The site considered here, on an actinomycete protein annotated as barstar (barnase inhibitor), poses a problem of mixed chemistry. Its loops and short stretches of helix and strand set aromatic rings and prolines among many acidic groups and a few basic ones, so a binder has to cover nonpolar patches while accommodating the charges between them.

Target sequence: MLPVMAKTLLRRRDGTFGALDETARTRRGEYVEGAIVLTVWGVEVLDTTLWDDVDHLWGYLADIVEDLVDGKDGGTYFPDQPVELSFRNIPREHVVVSVRAGEEKRTAAAPKDALLDALRTAGNEFFDWLDHVAPVDSGRERAKLNHRR

Starting design, a helical minibinder of 93 residues: MEEERREREYEGKYKPDDWLKLLEAMGKRNEEQSKEIIELLPEVLEMVKNGEDPEEIIKLMRELKSQMEDAKREIRRLVFLLFFLLEMLEEER

Predicted starting complex, target first:
Amino acid sequence: MLPVMAKTLLRRRDGTFGALDETARTRRGEYVEGAIVLTVWGVEVLDTTLWDDVDHLWGYLADIVEDLVDGKDGGTYFPDQPVELSFRNIPREHVVVSVRAGEEKRTAAAPKDALLDALRTAGNEFFDWLDHVAPVDSGRERAKLNHRR
Amino acid sequence: MEEERREREYEGKYKPDDWLKLLEAMGKRNEEQSKEIIELLPEVLEMVKNGEDPEEIIKLMRELKSQMEDAKREIRRLVFLLFFLLEMLEEER
């Protein structure tokens, strides 16, 4: 079992979720509705109930990856709902991942390298897809995701 | 339209203060993005003045355009959510 797993699902018009699909060109230059599923030691700290504009959320996560690599804590609110996602460095190269949605809170501690690898893998996959299906350039976001010391 | 994105099930999950915190975060993100956009403009102009590679200048201009479009969408969302919050507060009176 990998300590951290991340993946992006797209929200379809009927409200169901599916994989990134090269034929999914339903939104021309607008928001991409979907969910980032983030699992830490088998616990889903993010799931499809927290769907949002994942194109913006991945941008925020790219900023967070850059911050974490630089030794800073990271965090953001979701693009279109008051869900707070935070990443706090703790000893022994671990990061506490916290998600607060109203009175609901999920938290888990992840090995930092595993967390960064998962976010980079899923984020680069997402931006590869986005650049393929939309007339956008995600180079800036990718540079942040792939930022290393 | 962006109003259609408000079909999420929010009933009883978030209080007005939760929405206010989101709006404050959106304002801060918009301010930071605006600073990045403003810093890119002189960089583009300096590259033109120095006769740098046109393909590199165009790449930076495309990045600038992308950031401006993202900022526009963020501001539109912020304004819509402000109206949403005001409506929610009015109904709680």

All structures and outcomes were computed rather than measured, with the effect of each replacement judged from how a structure prediction model rated the interface. Every variant was made from, and compared with, the best design so far, termed the baseline. Replacements always refer to the binder.

The first variant, L40I, altered a leucine in the second helix that had no steady contact with the target. Predicted binding was unchanged. Isoleucine also stayed clear of the target, as might be expected for a conservative exchange outside the interface.

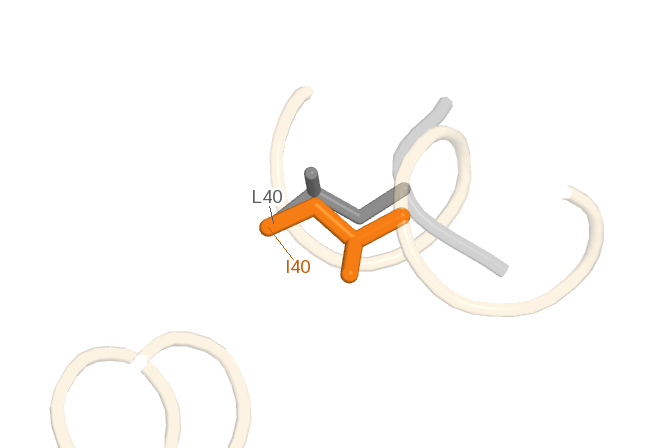
L40I, with no target residue near enough to draw; close-ups show the old side chain in gray, the new one in orange and target residues in blue. Here and below, any dashes link polar atoms that lie close in one sampled model; the text goes by what most predictions agree on, which may be fewer bonds.

A25L enlarged an alanine in the same helix that rested against target Y77. The replacement was predicted to be neutral. Leucine lay against the same tyrosine while neighboring contacts shifted, suggesting room for extra bulk but little reward for it.

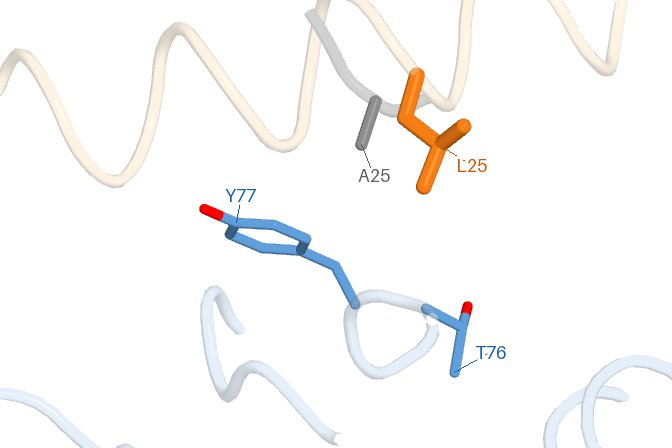
A25L with target T76 and Y77.

R77L replaced an arginine in the third helix that packed against target Y31, H56, P79 and D80, formed a salt bridge with D53, and hydrogen-bonded to H56 and the P79 backbone. Computed binding went down. Leucine preserved most of the packing but none of the polar bonds, which implied that the guanidinium group mattered in this acidic region.

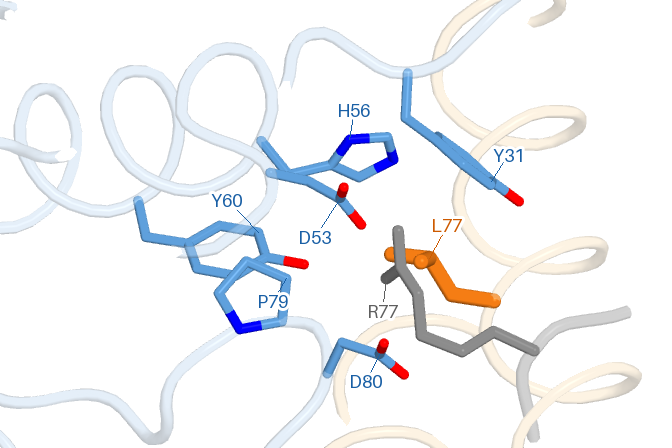
R77L with target Y31, D53, H56, P79 and D80.

K15E reversed the charge of a loop lysine paired with target E103. The score was essentially unmoved. Glutamate found no steady partner, so the original salt bridge had probably contributed little.

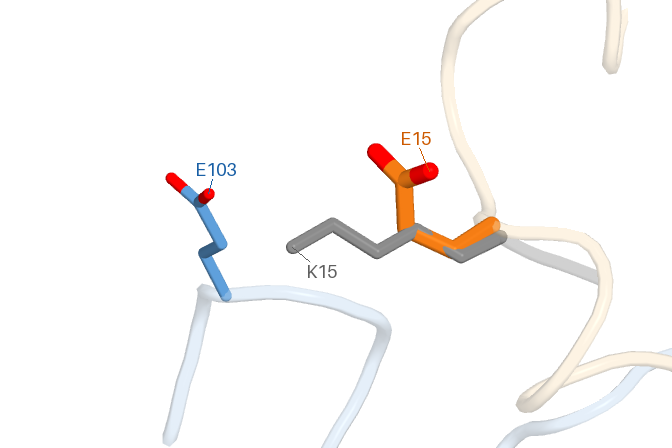
K15E with target E103.

In M26F, a methionine of the second helix that only grazed target P79 became phenylalanine. This variant was inferior by the score. The ring made no persistent target contact, and the contacts offered no clear explanation for the decline.

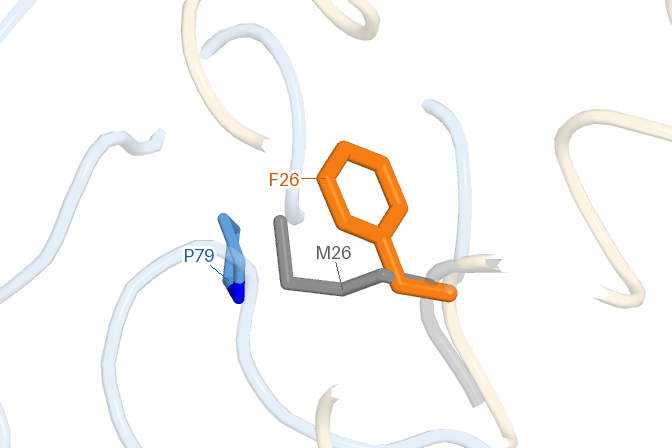
M26F with target P79.

R77F put an aromatic ring in place of the arginine bonded to target D53, H56 and the P79 backbone. It was expected to reduce affinity. Phenylalanine touched only D80. Like leucine, it could supply neither a charge nor hydrogen bonds, the likely shortcoming of both.

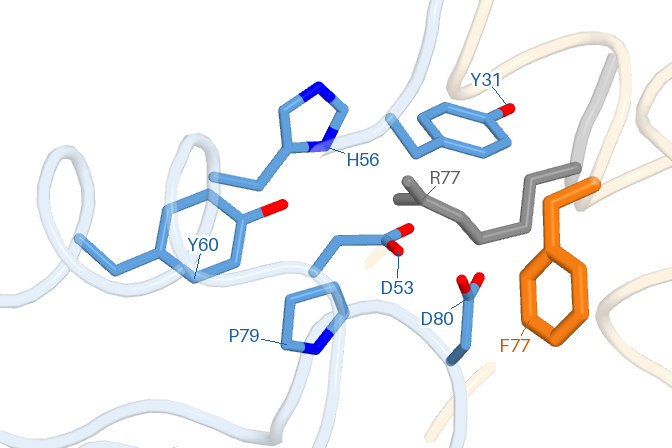
R77F with target Y31, D53, H56, P79 and D80.

E36K reversed the charge of a glutamate in the second helix that formed a salt bridge with target R140. Predicted binding stayed about level. Lysine made no lasting target contact, and binder D70 gained a hydrogen bond to target H56. The lost ion pair appeared dispensable.

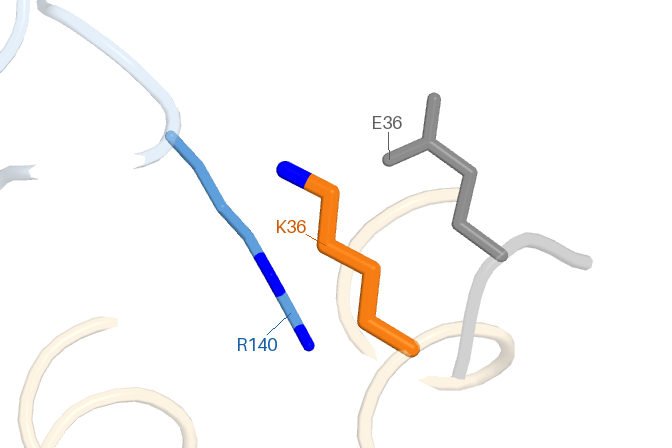
E36K with target R140.

K15R exchanged the lysine paired with target E103 for another basic residue. The predicted effect was neutral. Despite its charge, arginine did not maintain the bridge, again suggesting that this position bore little load.

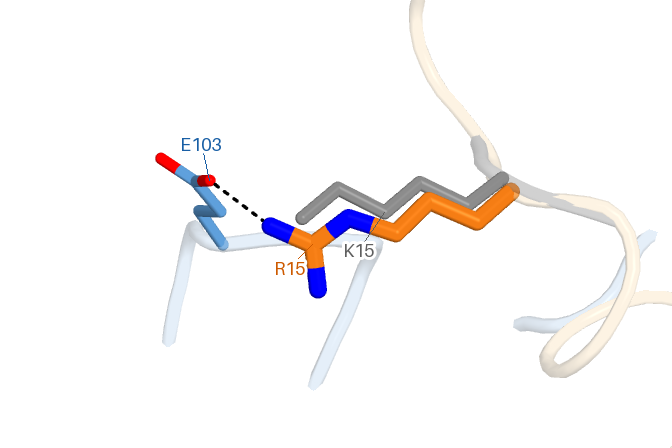
K15R with target E103.

D18P placed proline early in the second helix, where aspartate had packed against target P82. The replacement was predicted to be deleterious. Proline still touched P82, but binder K21 lost its contact with target Y77, although hydrogen bonds appeared elsewhere. The constrained proline backbone may have changed how this end of the helix sat.

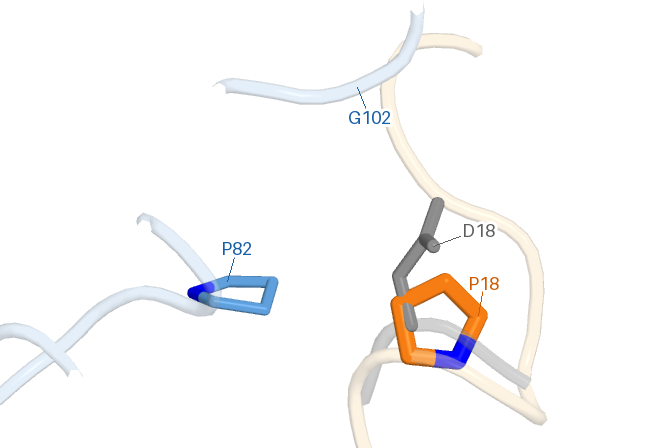
D18P with target P82 and G102.

Y14R replaced a loop tyrosine that lay across target P82, A101 and G102. Computed binding fell sharply. Arginine merely brushed G102, and binder Y10 lost its contact with target Q81. A flexible, charged chain was presumably a poor substitute for a flat ring on this largely nonpolar patch.

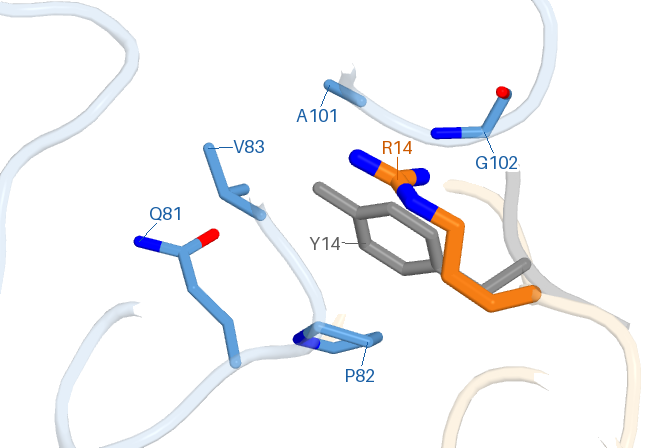
Y14R with target Q81, P82, A101 and G102.

R5E reversed the charge of an arginine in the first helix that was paired with target E33. There was no appreciable change in predicted binding. Glutamate had no steady target contact, and the bridge, probably exposed to solvent, seemed to be of little value.

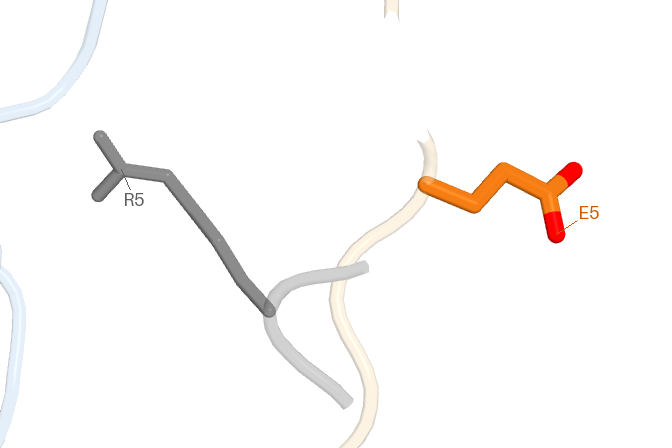
R5E, with the old binder laid onto the new pose and no target residue near enough to draw.

A25V introduced a branched side chain at the alanine facing target Y77. It was comparable to the baseline by the score. Valine kept the contact, and binder R29 gained a hydrogen bond to target T76, as it had with leucine. The position appeared tolerant of aliphatic residues of different sizes.

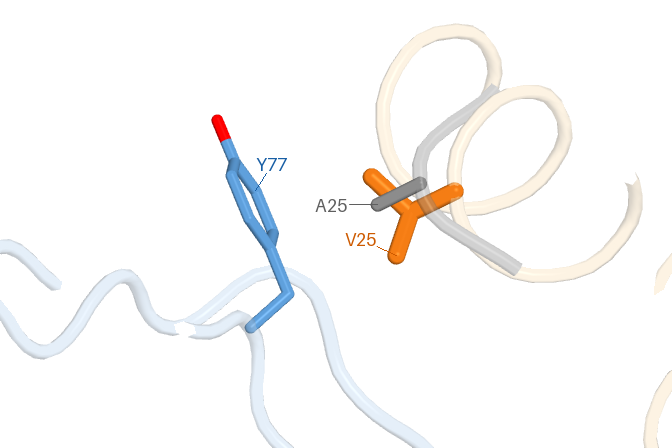
A25V with target Y77.

E36M substituted an uncharged chain for the glutamate paired with target R140. Computed binding held steady. Methionine packed against R140, and binder E63 also lost its salt bridge to that arginine. Together with the lysine variant, this suggested that neutralizing R140 was not a priority.

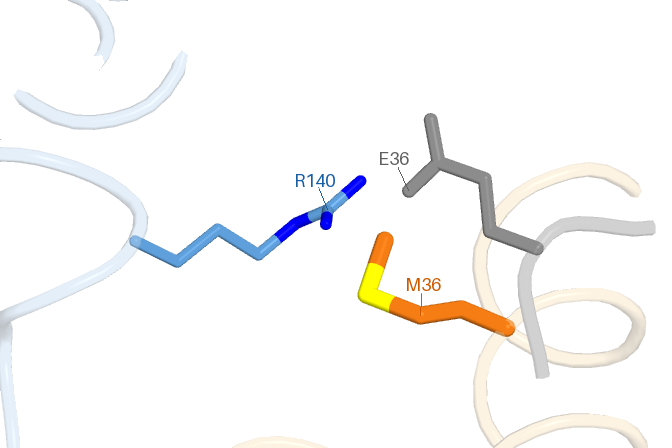
E36M with target R140.

Y14N put a small amide in place of the tyrosine covering target P82, A101 and G102. Predicted binding was reduced, though less severely than with arginine. Asparagine reached only P82, and binder Y10 and K21 lost their contacts with target Q81 and Y77, respectively. Both replacements of the tyrosine thus pointed to the value of broad coverage by its ring.

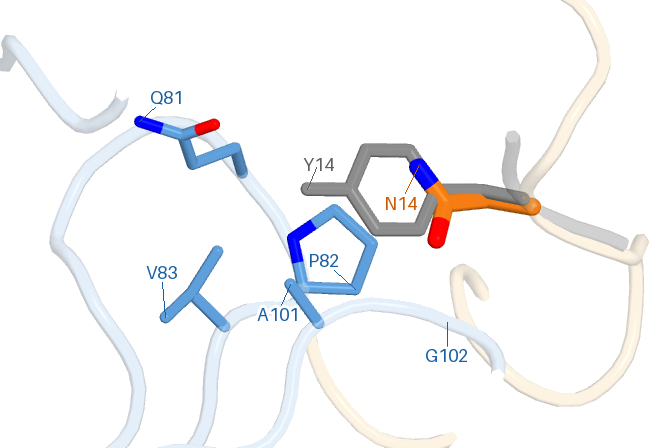
Y14N with target P82, A101 and G102.

E74R reversed the charge of a glutamate in the third helix that packed against target H56 and hydrogen-bonded to both H56 and Y60. The replacement was expected to enhance affinity, and this variant became the baseline. Arginine retained the H56 packing and the Y60 bond. Binder D70 now bonded to H56, moving away from target E141 but close to D55, and binder R29 bonded to target T76. A positive charge probably suited the acidic surroundings better, although the rearranged neighbors may also have contributed.

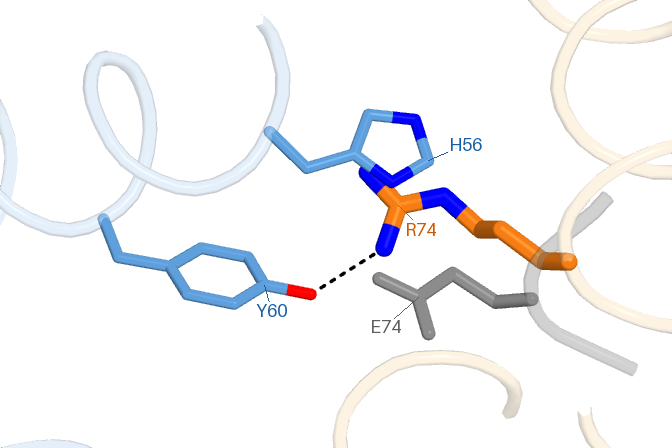
E74R with target H56 and Y60.

L22Q, made in the baseline carrying R74, replaced a leucine of the second helix that packed against target Q81 and P82. It was predicted to be strongly deleterious. The model could no longer place the binder with confidence, so no new contacts could be assigned. The leucine probably served as a hydrophobic anchor, where a polar amide would be costly to bury.

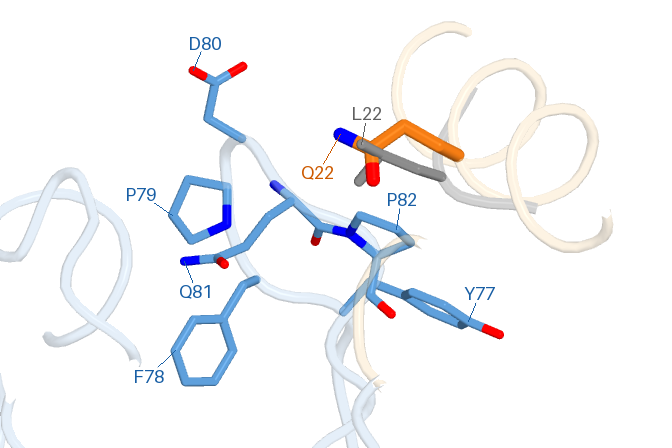
L22Q, with the variant laid onto the earlier design's pose, beside target Y77, P79, Q81 and P82.

E63R reversed the charge of a glutamate in the third helix that, in the current baseline, made only glancing contact with target R140. The variant was superior by the score and was adopted. Arginine formed a salt bridge with target E141, hydrogen-bonded to the D137 backbone, and packed against D137 and R140, while binder R5 lost its bridge to target E33. The long basic side chain likely helped by engaging acidic and backbone groups that glutamate had left unused.

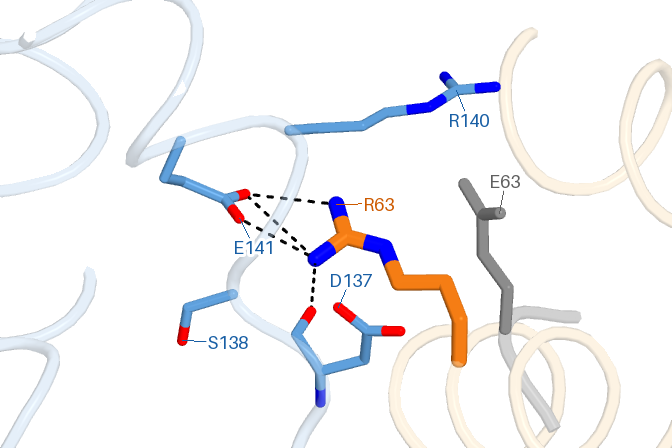
E63R with target D137, S138, R140 and E141.

The best design overall combined E74R and E63R. Its predicted binding was greatly improved over that of the starting design, and its interface was modelled with confidence.

Final sequence: MEEERREREYEGKYKPDDWLKLLEAMGKRNEEQSKEIIELLPEVLEMVKNGEDPEEIIKLMRRLKSQMEDAKRRIRRLVFLLFFLLEMLEEER

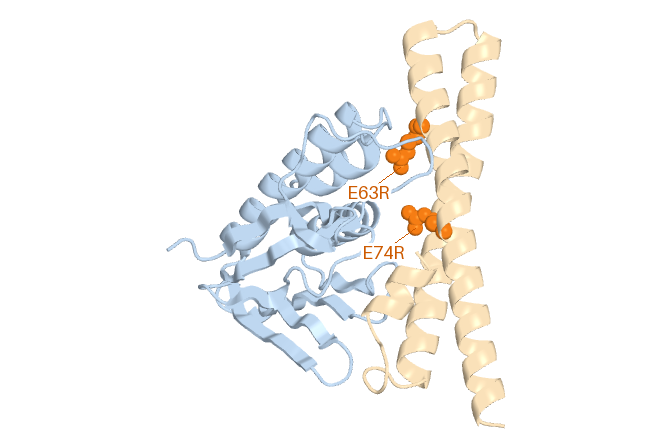
The final complex, with the target in pale blue, the binder in pale orange and the side chains that differ from the start as orange spheres.

Taken together, the predictions favored a binder that combined nonpolar packing with well-placed arginines. Around target P82, they favored an aromatic ring at binder position 14, extending over target A101 and G102, and a hydrophobic leucine at position 22. Along the third helix, they favored arginine at position 77 to meet target D53, H56 and the P79 backbone, at position 74 against H56 and Y60, and at position 63 against D137 and E141.

The replacements to avoid, by the same predictions, were arginine or asparagine at binder position 14, glutamine at 22, nonpolar residues at 77, proline at 18 and phenylalanine at 26. Positions 5, 15, 25, 36 and 40 tolerated every replacement tried, even when a salt bridge was lost. Charge appeared to count most where the same side chain also packed against the target and made hydrogen bonds to it.